An exposed tryptophan, just ahead of a pair of cysteines, marks the site on this thioredoxin from Candidatus Woesearchaeota. Beside it lie a methionine-rich helix and a surface of aromatic and charged residues. The binder was an antibody Fv, numbered here sequentially along each chain. Nothing was measured at the bench: all structures and effects came from a predictive model.

Target: MITYLTKENFVSEVNKSDIPVLIDFWASWCMPCLMMAPVFEDVAKEYDGRLKFVKLSTEEMPEMASAYGVQSIPSLVLVHKNREIERLVGYMPKPVFKASIEQLIKKHPEIFKK

Starting design: VH: QVQLQESGAELVRPGASVKLSCKASGYISTVNKINWVKQRPGQGLEWIGNILSLSGKTNYNQKFKDKATLTVDKSSNTAYIQLSSPTSEDSAVYYCTRQVDYRVYWGQGTTLTVSA VL: DIQLTQSPALMSASPGEKVTMTCSASSSILAVYWYQQKPRSSPKPWIYLTSNLASGVPARFSGSGSGTSYSLTISSMEAEDAATYYCQQSYGYLWTFGGGTKLELK

Modelled complex:
Amino acid sequence: MITYLTKENFVSEVNKSDIPVLIDFWASWCMPCLMMAPVFEDVAKEYDGRLKFVKLSTEEMPEMASAYGVQSIPSLVLVHKNREIERLVGYMPKPVFKASIEQLIKKHPEIFKK
Amino acid sequence: QVQLQESGAELVRPGASVKLSCKASGYISTVNKINWVKQRPGQGLEWIGNILSLSGKTNYNQKFKDKATLTVDKSSNTAYIQLSSPTSEDSAVYYCTRQVDYRVYWGQGTTLTVSA
Amino acid sequence: DIQLTQSPALMSASPGEKVTMTCSASSSILAVYWYQQKPRSSPKPWIYLTSNLASGVPARFSGSGSGTSYSLTISSMEAEDAATYYCQQSYGYLWTFGGGTKLELK
């Protein structure tokens, strides 16, 4: 189950998360974003408890997207303790996406110690 | 399962404003985009416009720009379409749809009949 | 604005026949959705993102295509498949529907 961010739940889902958060910035008019969505959902199940997968609509919350400097979508921004760690830009098929996440884990072992 | 509860069939006189509703029930994200679709008897599907569930931002098909007004009440998860100055050409089934990412859910449709 | 043209507008098929219908876009797009609509019923999501079957759709259905040319195929016609099929795209905030292909049982 993927959490869709709102102004009301952003702090609890992102800022107060005990584990790193991967934010998928998307829009309903963005076909590569829609193609990424099922991949994002599938992979999220494999990292439950280690990495929190959430989505932020750039249509609904353009100010929050701007605050993260998101200039193209889909963009997947890894955040921990209210700080951006890294980002992945563009559509990725499932094997590429999983490999990218594993590289993020390897590169940042301190934040993935669970 | 997601279900869309739409207003019942309407019979109105020409010129009488009408407002149709679409309430989502079941498990659905409050972050969704509502598209309204018109279908006249024996005709194809015509996109009217859409509205974002949280911000209320709208996009309209230019054909319907002066005909339809889309609104949402996010506290009740209900979307509305108001049709101004209805004529016989507005007699149709009106579908509400809700899009959550790549998933699209359709209502059963509301039949509007405009009569003399 | 992108126009979608469906061909044929009307077709019929006997049980067991392979059915193919097309959806052509006026300019290149990335994907289409397909809907099945039976008389007196709302459109039902049938194929999403060009080739993915919606829940409950029989495996005899498939979708394919890219760029400006997309198709829906039924490998072996069944009586329940008689319906009107619409393609749809959502480039640039706008939805566009094709005119529909009415599939009748012969």

Each round made swaps in the best design so far, called the parent. Residues labelled heavy or light belong to the antibody, and all others to the target.

## Round 1: CDR-H2 and CDR-H3

Heavy Leu54 to Pro was paired with heavy Tyr102 to Arg. The leucine lay against Glu60 and hydrogen-bonded to it through the backbone; the tyrosine rested on Ala37, Pro38 and Glu41, hydrogen-bonding to the last. The swaps rendered the binder far weaker in prediction, with no reliable placement on the target. Proline lacks a backbone NH and arginine lacks an aromatic ring, so either could have been responsible.

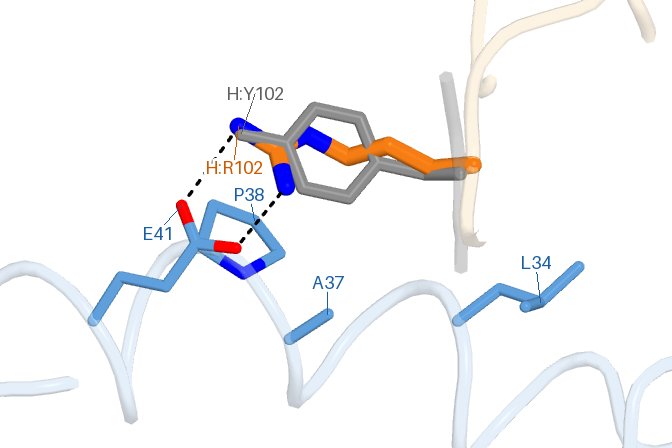
Heavy Tyr102 to Arg, with the old side chain gray, the new one orange, and target Leu34, Ala37, Pro38 and Glu41 blue. Here and below, any dashes link polar atoms that lie close in one sampled model; only those that persist from model to model count as bonds in the text.

## Round 2: CDR-L3

Light Gly92 to Thr changed a residue that only grazed Trp29. Predicted affinity held steady, and the parent was kept. Threonine made equally little contact, suggesting room for a small side chain but no reward.

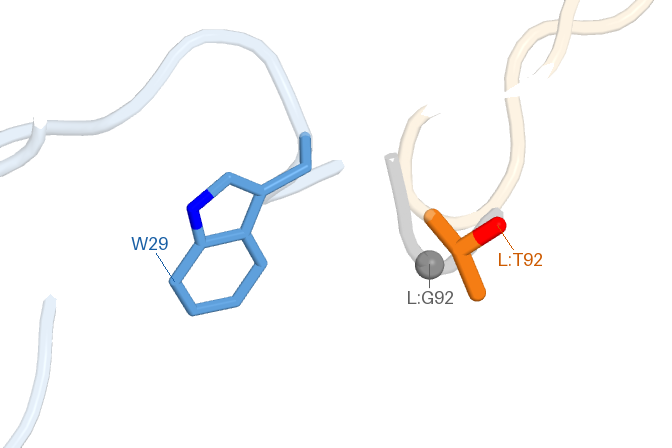
Light Gly92 to Thr near target Trp29.

## Round 3: CDR-H2 and CDR-L3

Heavy Ser55 to Val came with light Tyr93 to Asn. The serine hydrogen-bonded to Glu60, and the tyrosine leaned on Trp29. This variant was predicted to bind more strongly and became the parent.

The valine only brushed Glu59, while the asparagine stayed against Trp29. Heavy Tyr102 gained Leu34, but heavy Ser29 and Val31 left Tyr4, and heavy Lys33 lost its salt bridge to Glu59. These contacts did not explain the gain.

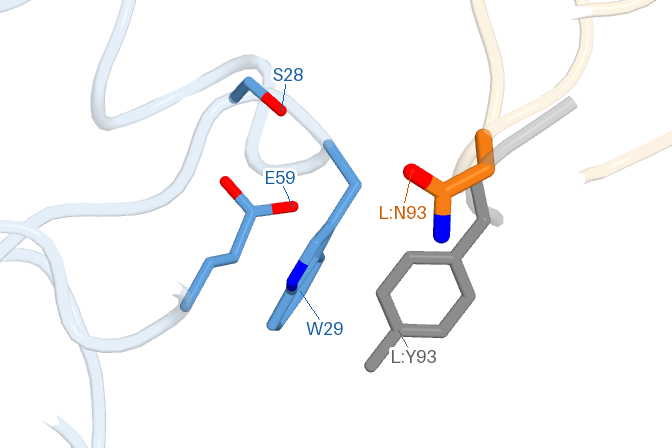
Light Tyr93 to Asn beside target Ser28, Trp29 and Glu59.

## Round 4: CDR-H1

The swaps were heavy Thr30 to Met, heavy Val31 to His and heavy Lys33 to Gly. The threonine touched Tyr4, the valine touched Trp26 and Glu60, and the lysine hydrogen-bonded to Ser28. Together they produced far looser predicted binding, and no dependable complex emerged. Crowding from the two larger residues or loss of the lysine's reach could have been the cause.

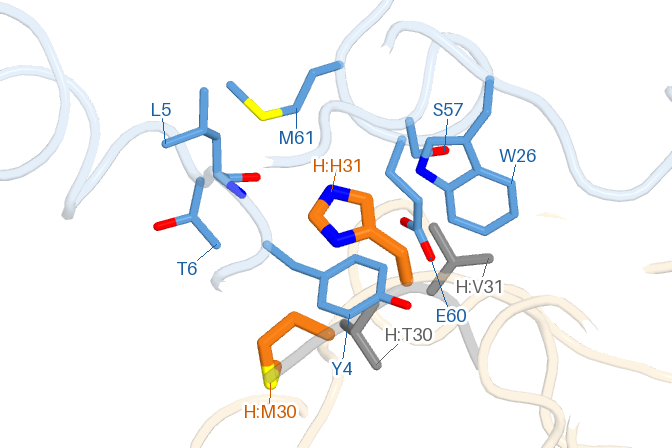
Heavy Val31 to His and Thr30 to Met near target Tyr4, Trp26 and Glu60.

## Round 5: CDR-H2 and CDR-L1

Heavy Leu52 to Gln and light Ala31 to Ser altered residues lying against Glu59 and Met31, respectively. The pair roughly matched the parent in modelled binding and was not retained. Both new residues kept those contacts, and their polar groups apparently added little.

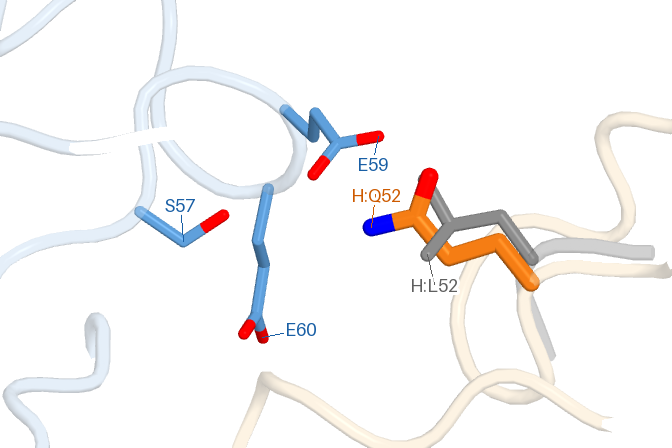
Heavy Leu52 to Gln beside target Ser57, Glu59 and Glu60.

## Round 6: CDR-H3 and CDR-L1

Heavy Tyr102 to Ala accompanied light Leu30 to Phe. The tyrosine spanned the helix from Leu34 to Glu41, and the leucine sat on Met31 and Pro32. The swaps were predicted to leave the binder much less potent, and the model could not place it with confidence. Alanine probably left the helix uncovered, though phenylalanine may also have fitted poorly.

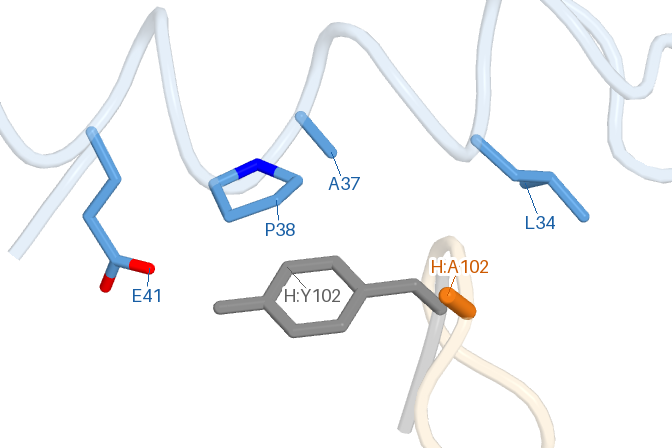
Heavy Tyr102 to Ala facing target Leu34, Ala37, Pro38 and Glu41.

## Round 7: CDR-H1

Heavy Lys33 to Pro replaced the residue that hydrogen-bonded to Ser28. Computed affinity declined sharply.

Proline still touched Ser28, but without the bond. Heavy residues 53 to 55 gained backbone hydrogen bonds to Glu60, while heavy Asp101 lost its packing on Trp26 and heavy Tyr102 its packing on Glu41. A short, rigid residue with no hydrogen bond donor seemingly shifted the whole fit.

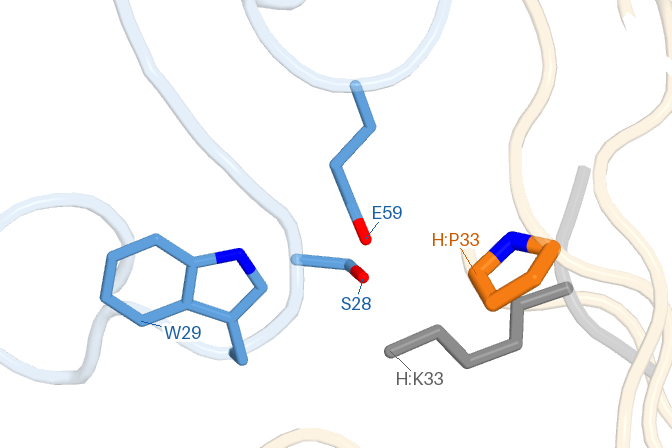
Heavy Lys33 to Pro near target Ser28, Trp29 and Glu59.

## Round 8: CDR-H3 and CDR-L3

Heavy Gln99 to Arg was combined with light Ser90 to Lys. The glutamine skimmed Ser28 and Leu34, and the serine skimmed Met31. The variant was expected to bind far less strongly than the parent, and its position was uncertain. Long, charged side chains may have been hard to bury so near the hydrophobic helix.

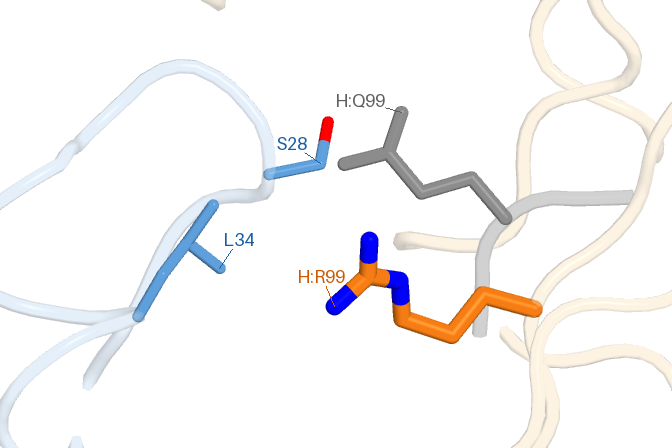
Heavy Gln99 to Arg, overlaid on the parent's pose, with target Ser28 and Leu34.

## Round 9: CDR-H1 and CDR-L3

Heavy Val31 to Ile joined light Asn93 to Asp. The valine contacted Trp26 and Glu60, and the asparagine contacted Trp29. The swaps gave roughly equivalent predicted binding, so the parent stayed.

Isoleucine reached Tyr4, Trp26 and Ser57 and made a backbone hydrogen bond to Glu60. Heavy Thr30 gained Thr6, and heavy Lys33 regained its salt bridge. Aspartate kept Trp29 but brought a negative charge close to Glu59, perhaps cancelling those gains.

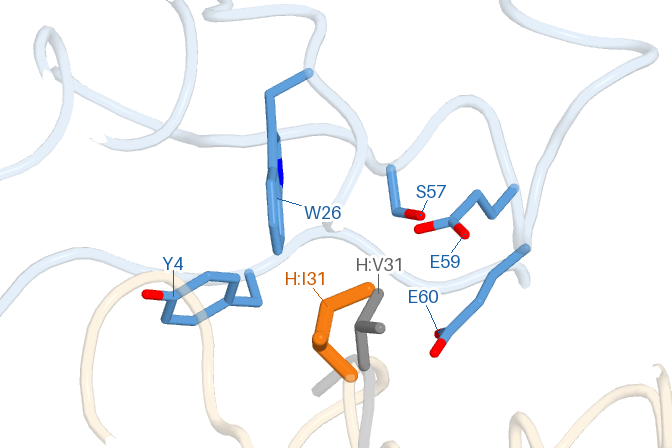
Heavy Val31 to Ile among target Tyr4, Trp26, Ser57, Glu59 and Glu60.

## Round 10: CDR-H3 and CDR-L3

Heavy Tyr102 to Leu and light Asn93 to Ser changed the contacts with the helix and Trp29, respectively. In the model, the pair fell far short of the parent and found no convincing pose. Leucine is hydrophobic but cannot hydrogen-bond to Glu41, a plausible cause, although the serine was not tested separately.

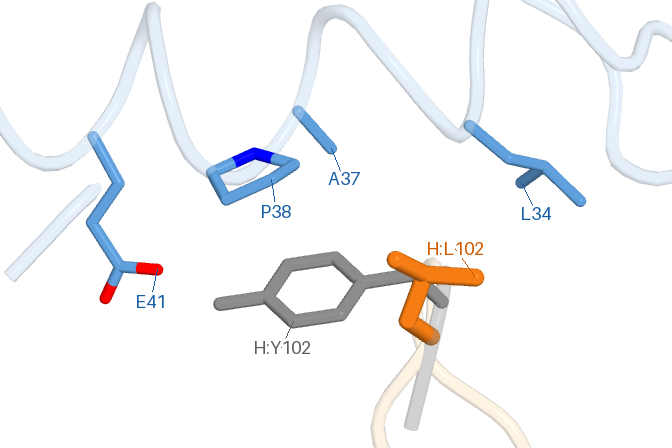
Heavy Tyr102 to Leu opposite target Leu34, Ala37, Pro38 and Glu41.

## Round 11: CDR-H2, CDR-L2 and CDR-L3

Heavy Leu52 to Gln returned, with light Ser51 to Asn and light Ser90 to Met. The leucine lay on Glu59, light Ser51 had no lasting contact, and light Ser90 grazed Met31. The swaps made the binder more potent in prediction, and all three were carried forward.

Glutamine now hydrogen-bonded to Glu59, methionine brushed Met31 and Leu34, and asparagine remained clear of the target. Heavy Val31 regained Tyr4. The new bond and a hydrophobic residue near the helix may both have helped, but the glutamine had brought no gain with its partner in round 5.

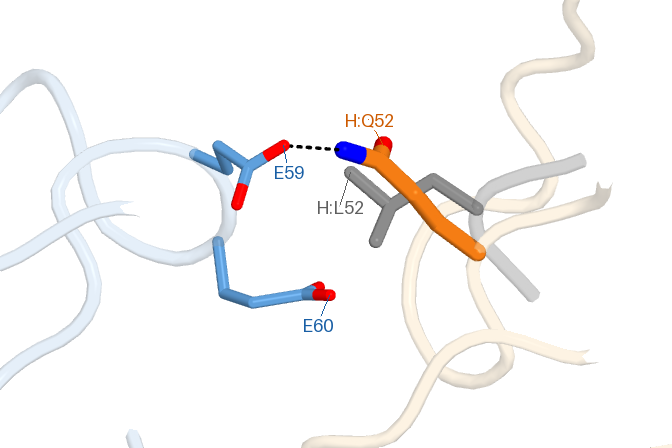
Heavy Leu52 to Gln beside target Glu59 and Glu60.

## Round 12: CDR-L3

Light Gly92 to Ile and light Asn93 to Leu changed two neighbors of Trp29, the first touching it only faintly. Predicted affinity dropped steeply. Both contacts persisted, yet heavy Tyr27 lost Met1 and heavy Val31 lost Tyr4. The added hydrophobic bulk may have tilted the antibody.

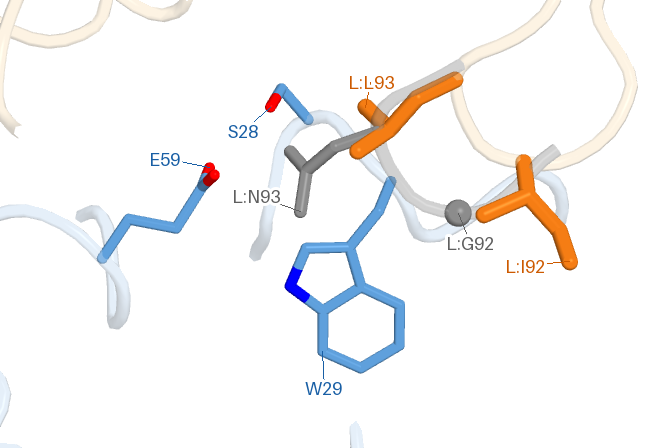
Light Asn93 to Leu and Gly92 to Ile near target Ser28, Trp29 and Glu59.

## Round 13: CDR-H3 and CDR-L3

Heavy Tyr102 to Arg was tried with light Gly92 to Phe. The tyrosine covered the helix, and the glycine sat at the edge of Trp29. The variant was computed to bind much less strongly, without a trustworthy pose. Arginine could in principle pair with Glu41, but it may have covered the helix poorly, or phenylalanine may have crowded the light loop.

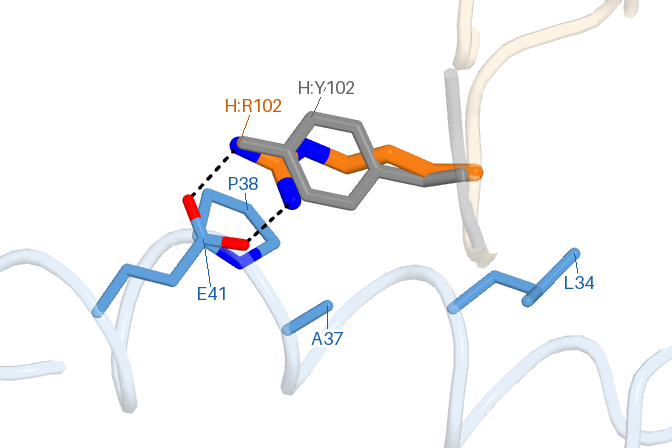
Heavy Tyr102 to Arg alongside target Leu34, Ala37, Pro38 and Glu41.

## Round 14: CDR-H1

Heavy Lys33 to Trp replaced a residue that, in this parent, hydrogen-bonded to Ser28 and formed a salt bridge with Glu59. The swap produced tighter predicted binding and entered the parent.

Tryptophan gave up both interactions and hydrogen-bonded to Glu59 instead. Heavy Thr30 gained Tyr4 and Trp26, heavy Val31 traded Tyr4 for Glu59, and heavy Tyr27 left Met1. Considering the proline result too, this position seemed to need reach and a hydrogen bond donor more than charge.

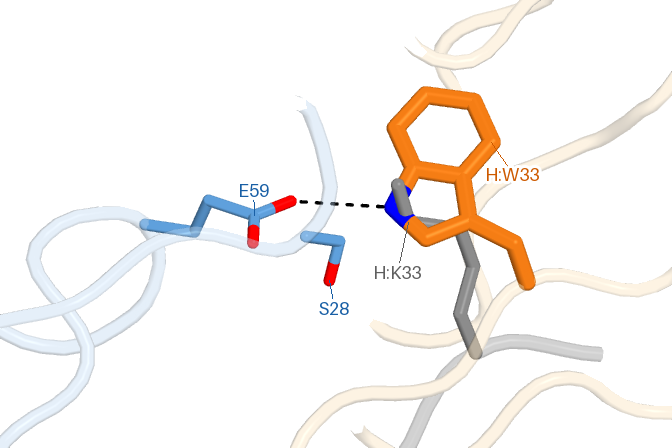
Heavy Lys33 to Trp near target Ser28 and Glu59.

## Round 15: CDR-H3 and CDR-L1

The swaps were heavy Asp101 to Trp, heavy Tyr102 to Val and light Leu30 to Phe. The aspartate touched Trp26, hydrogen-bonded to Tyr4 and formed a salt bridge with Lys55. The tyrosine lay along the helix, and the leucine covered Met31, Pro32 and Met35. The set greatly underperformed the parent in prediction, leaving no credible complex. With three well-connected residues changed, none could be singled out.

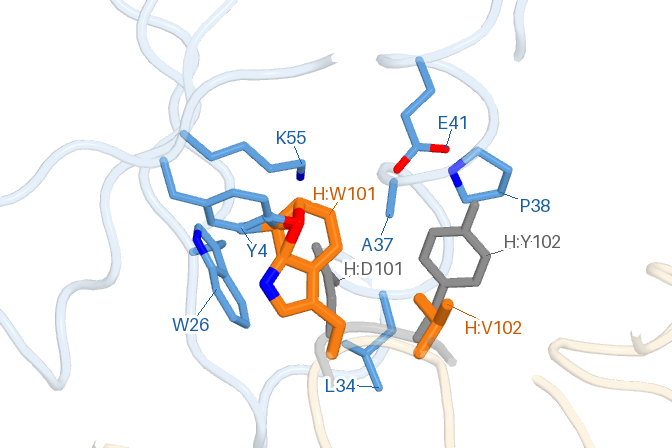
Heavy Asp101 to Trp and Tyr102 to Val near target Tyr4, Trp26, Pro38, Glu41 and Lys55.

## Round 16: CDR-H3 and CDR-L3

Heavy Asp101 to Thr came with light Tyr91 to Leu. The aspartate engaged Tyr4, Trp26 and Lys55, while the tyrosine only skimmed Met31. The swaps left the binder about equally potent in the model and were not kept.

Threonine lost the hydrogen bond and salt bridge but stayed against both aromatic rings. Leucine still skimmed Met31, and heavy Val31 gained Trp26. A compact fit at heavy position 101 may have mattered more than charge.

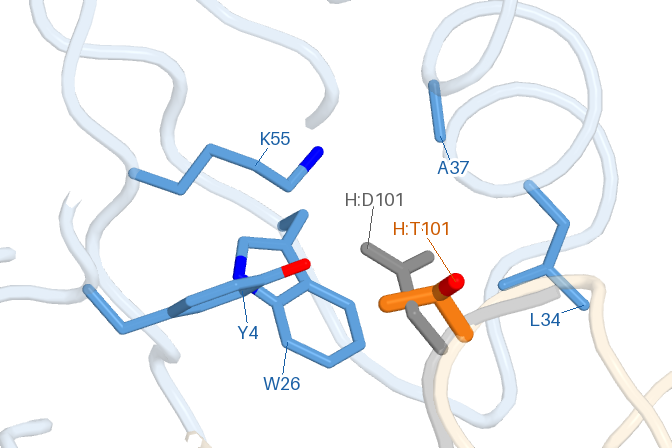
Heavy Asp101 to Thr beside target Tyr4, Trp26 and Lys55.

## Round 17: CDR-L2

Light Leu49 to Trp changed a residue nestled against Leu34, Met35 and Pro38. Predicted affinity fell heavily, and the antibody could no longer be placed reliably. The indole was probably too large for the space that leucine filled.

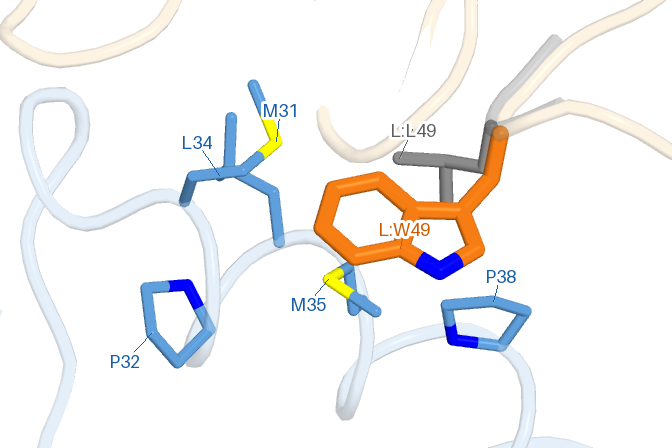
Light Leu49 to Trp, overlaid on the parent's pose, with target Leu34, Met35 and Pro38.

## The resulting design

The best design came from round 14 and was predicted to bind far better than the start, with a confidently modelled interface. It carried heavy Trp33, Gln52 and Val55, and light Asn51, Met90 and Asn93.

Final design: VH: QVQLQESGAELVRPGASVKLSCKASGYISTVNWINWVKQRPGQGLEWIGNIQSLVGKTNYNQKFKDKATLTVDKSSNTAYIQLSSPTSEDSAVYYCTRQVDYRVYWGQGTTLTVSA VL: DIQLTQSPALMSASPGEKVTMTCSASSSILAVYWYQQKPRSSPKPWIYLTNNLASGVPARFSGSGSGTSYSLTISSMEAEDAATYYCQQMYGNLWTFGGGTKLELK

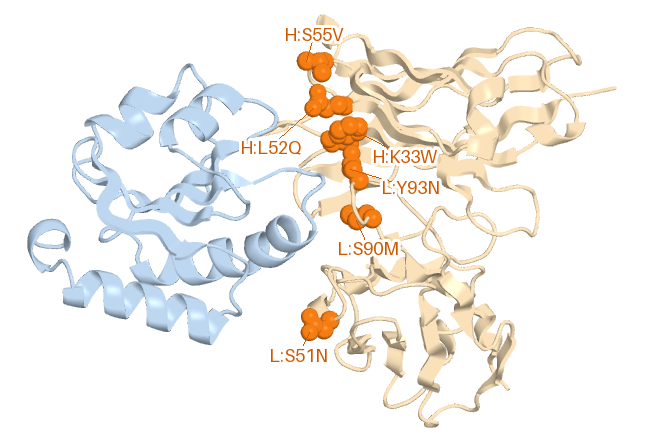
The final complex, with the target pale blue, the binder pale orange and the changed side chains as orange spheres.

## What this target wants

Along the helix from Met31 to Glu41, the predictions favored close hydrophobic cover from light Leu30, Leu49 and Met90, and from heavy Tyr102. That tyrosine also hydrogen-bonded to Glu41, which formed a salt bridge with heavy Arg103. Every variant lacking the tyrosine fared far worse, though each carried other swaps.

At Glu59, the predictions favored neutral hydrogen bond donors, heavy Trp33 and Gln52, with only the tryptophan's benefit shown in isolation. Against Tyr4 and Trp26, they favored compact residues such as heavy Thr30 and Asp101, and the salt bridge to Lys55 appeared dispensable. Beside Trp29, glycine or threonine at light 92 and asparagine at light 93 served well.

The clearest things to avoid were proline at heavy 33 and tryptophan at light 49. Combined swaps also argued, less directly, against phenylalanine at light 30, bulky hydrophobic residues at light 92, and long positive side chains at heavy 99 and light 90.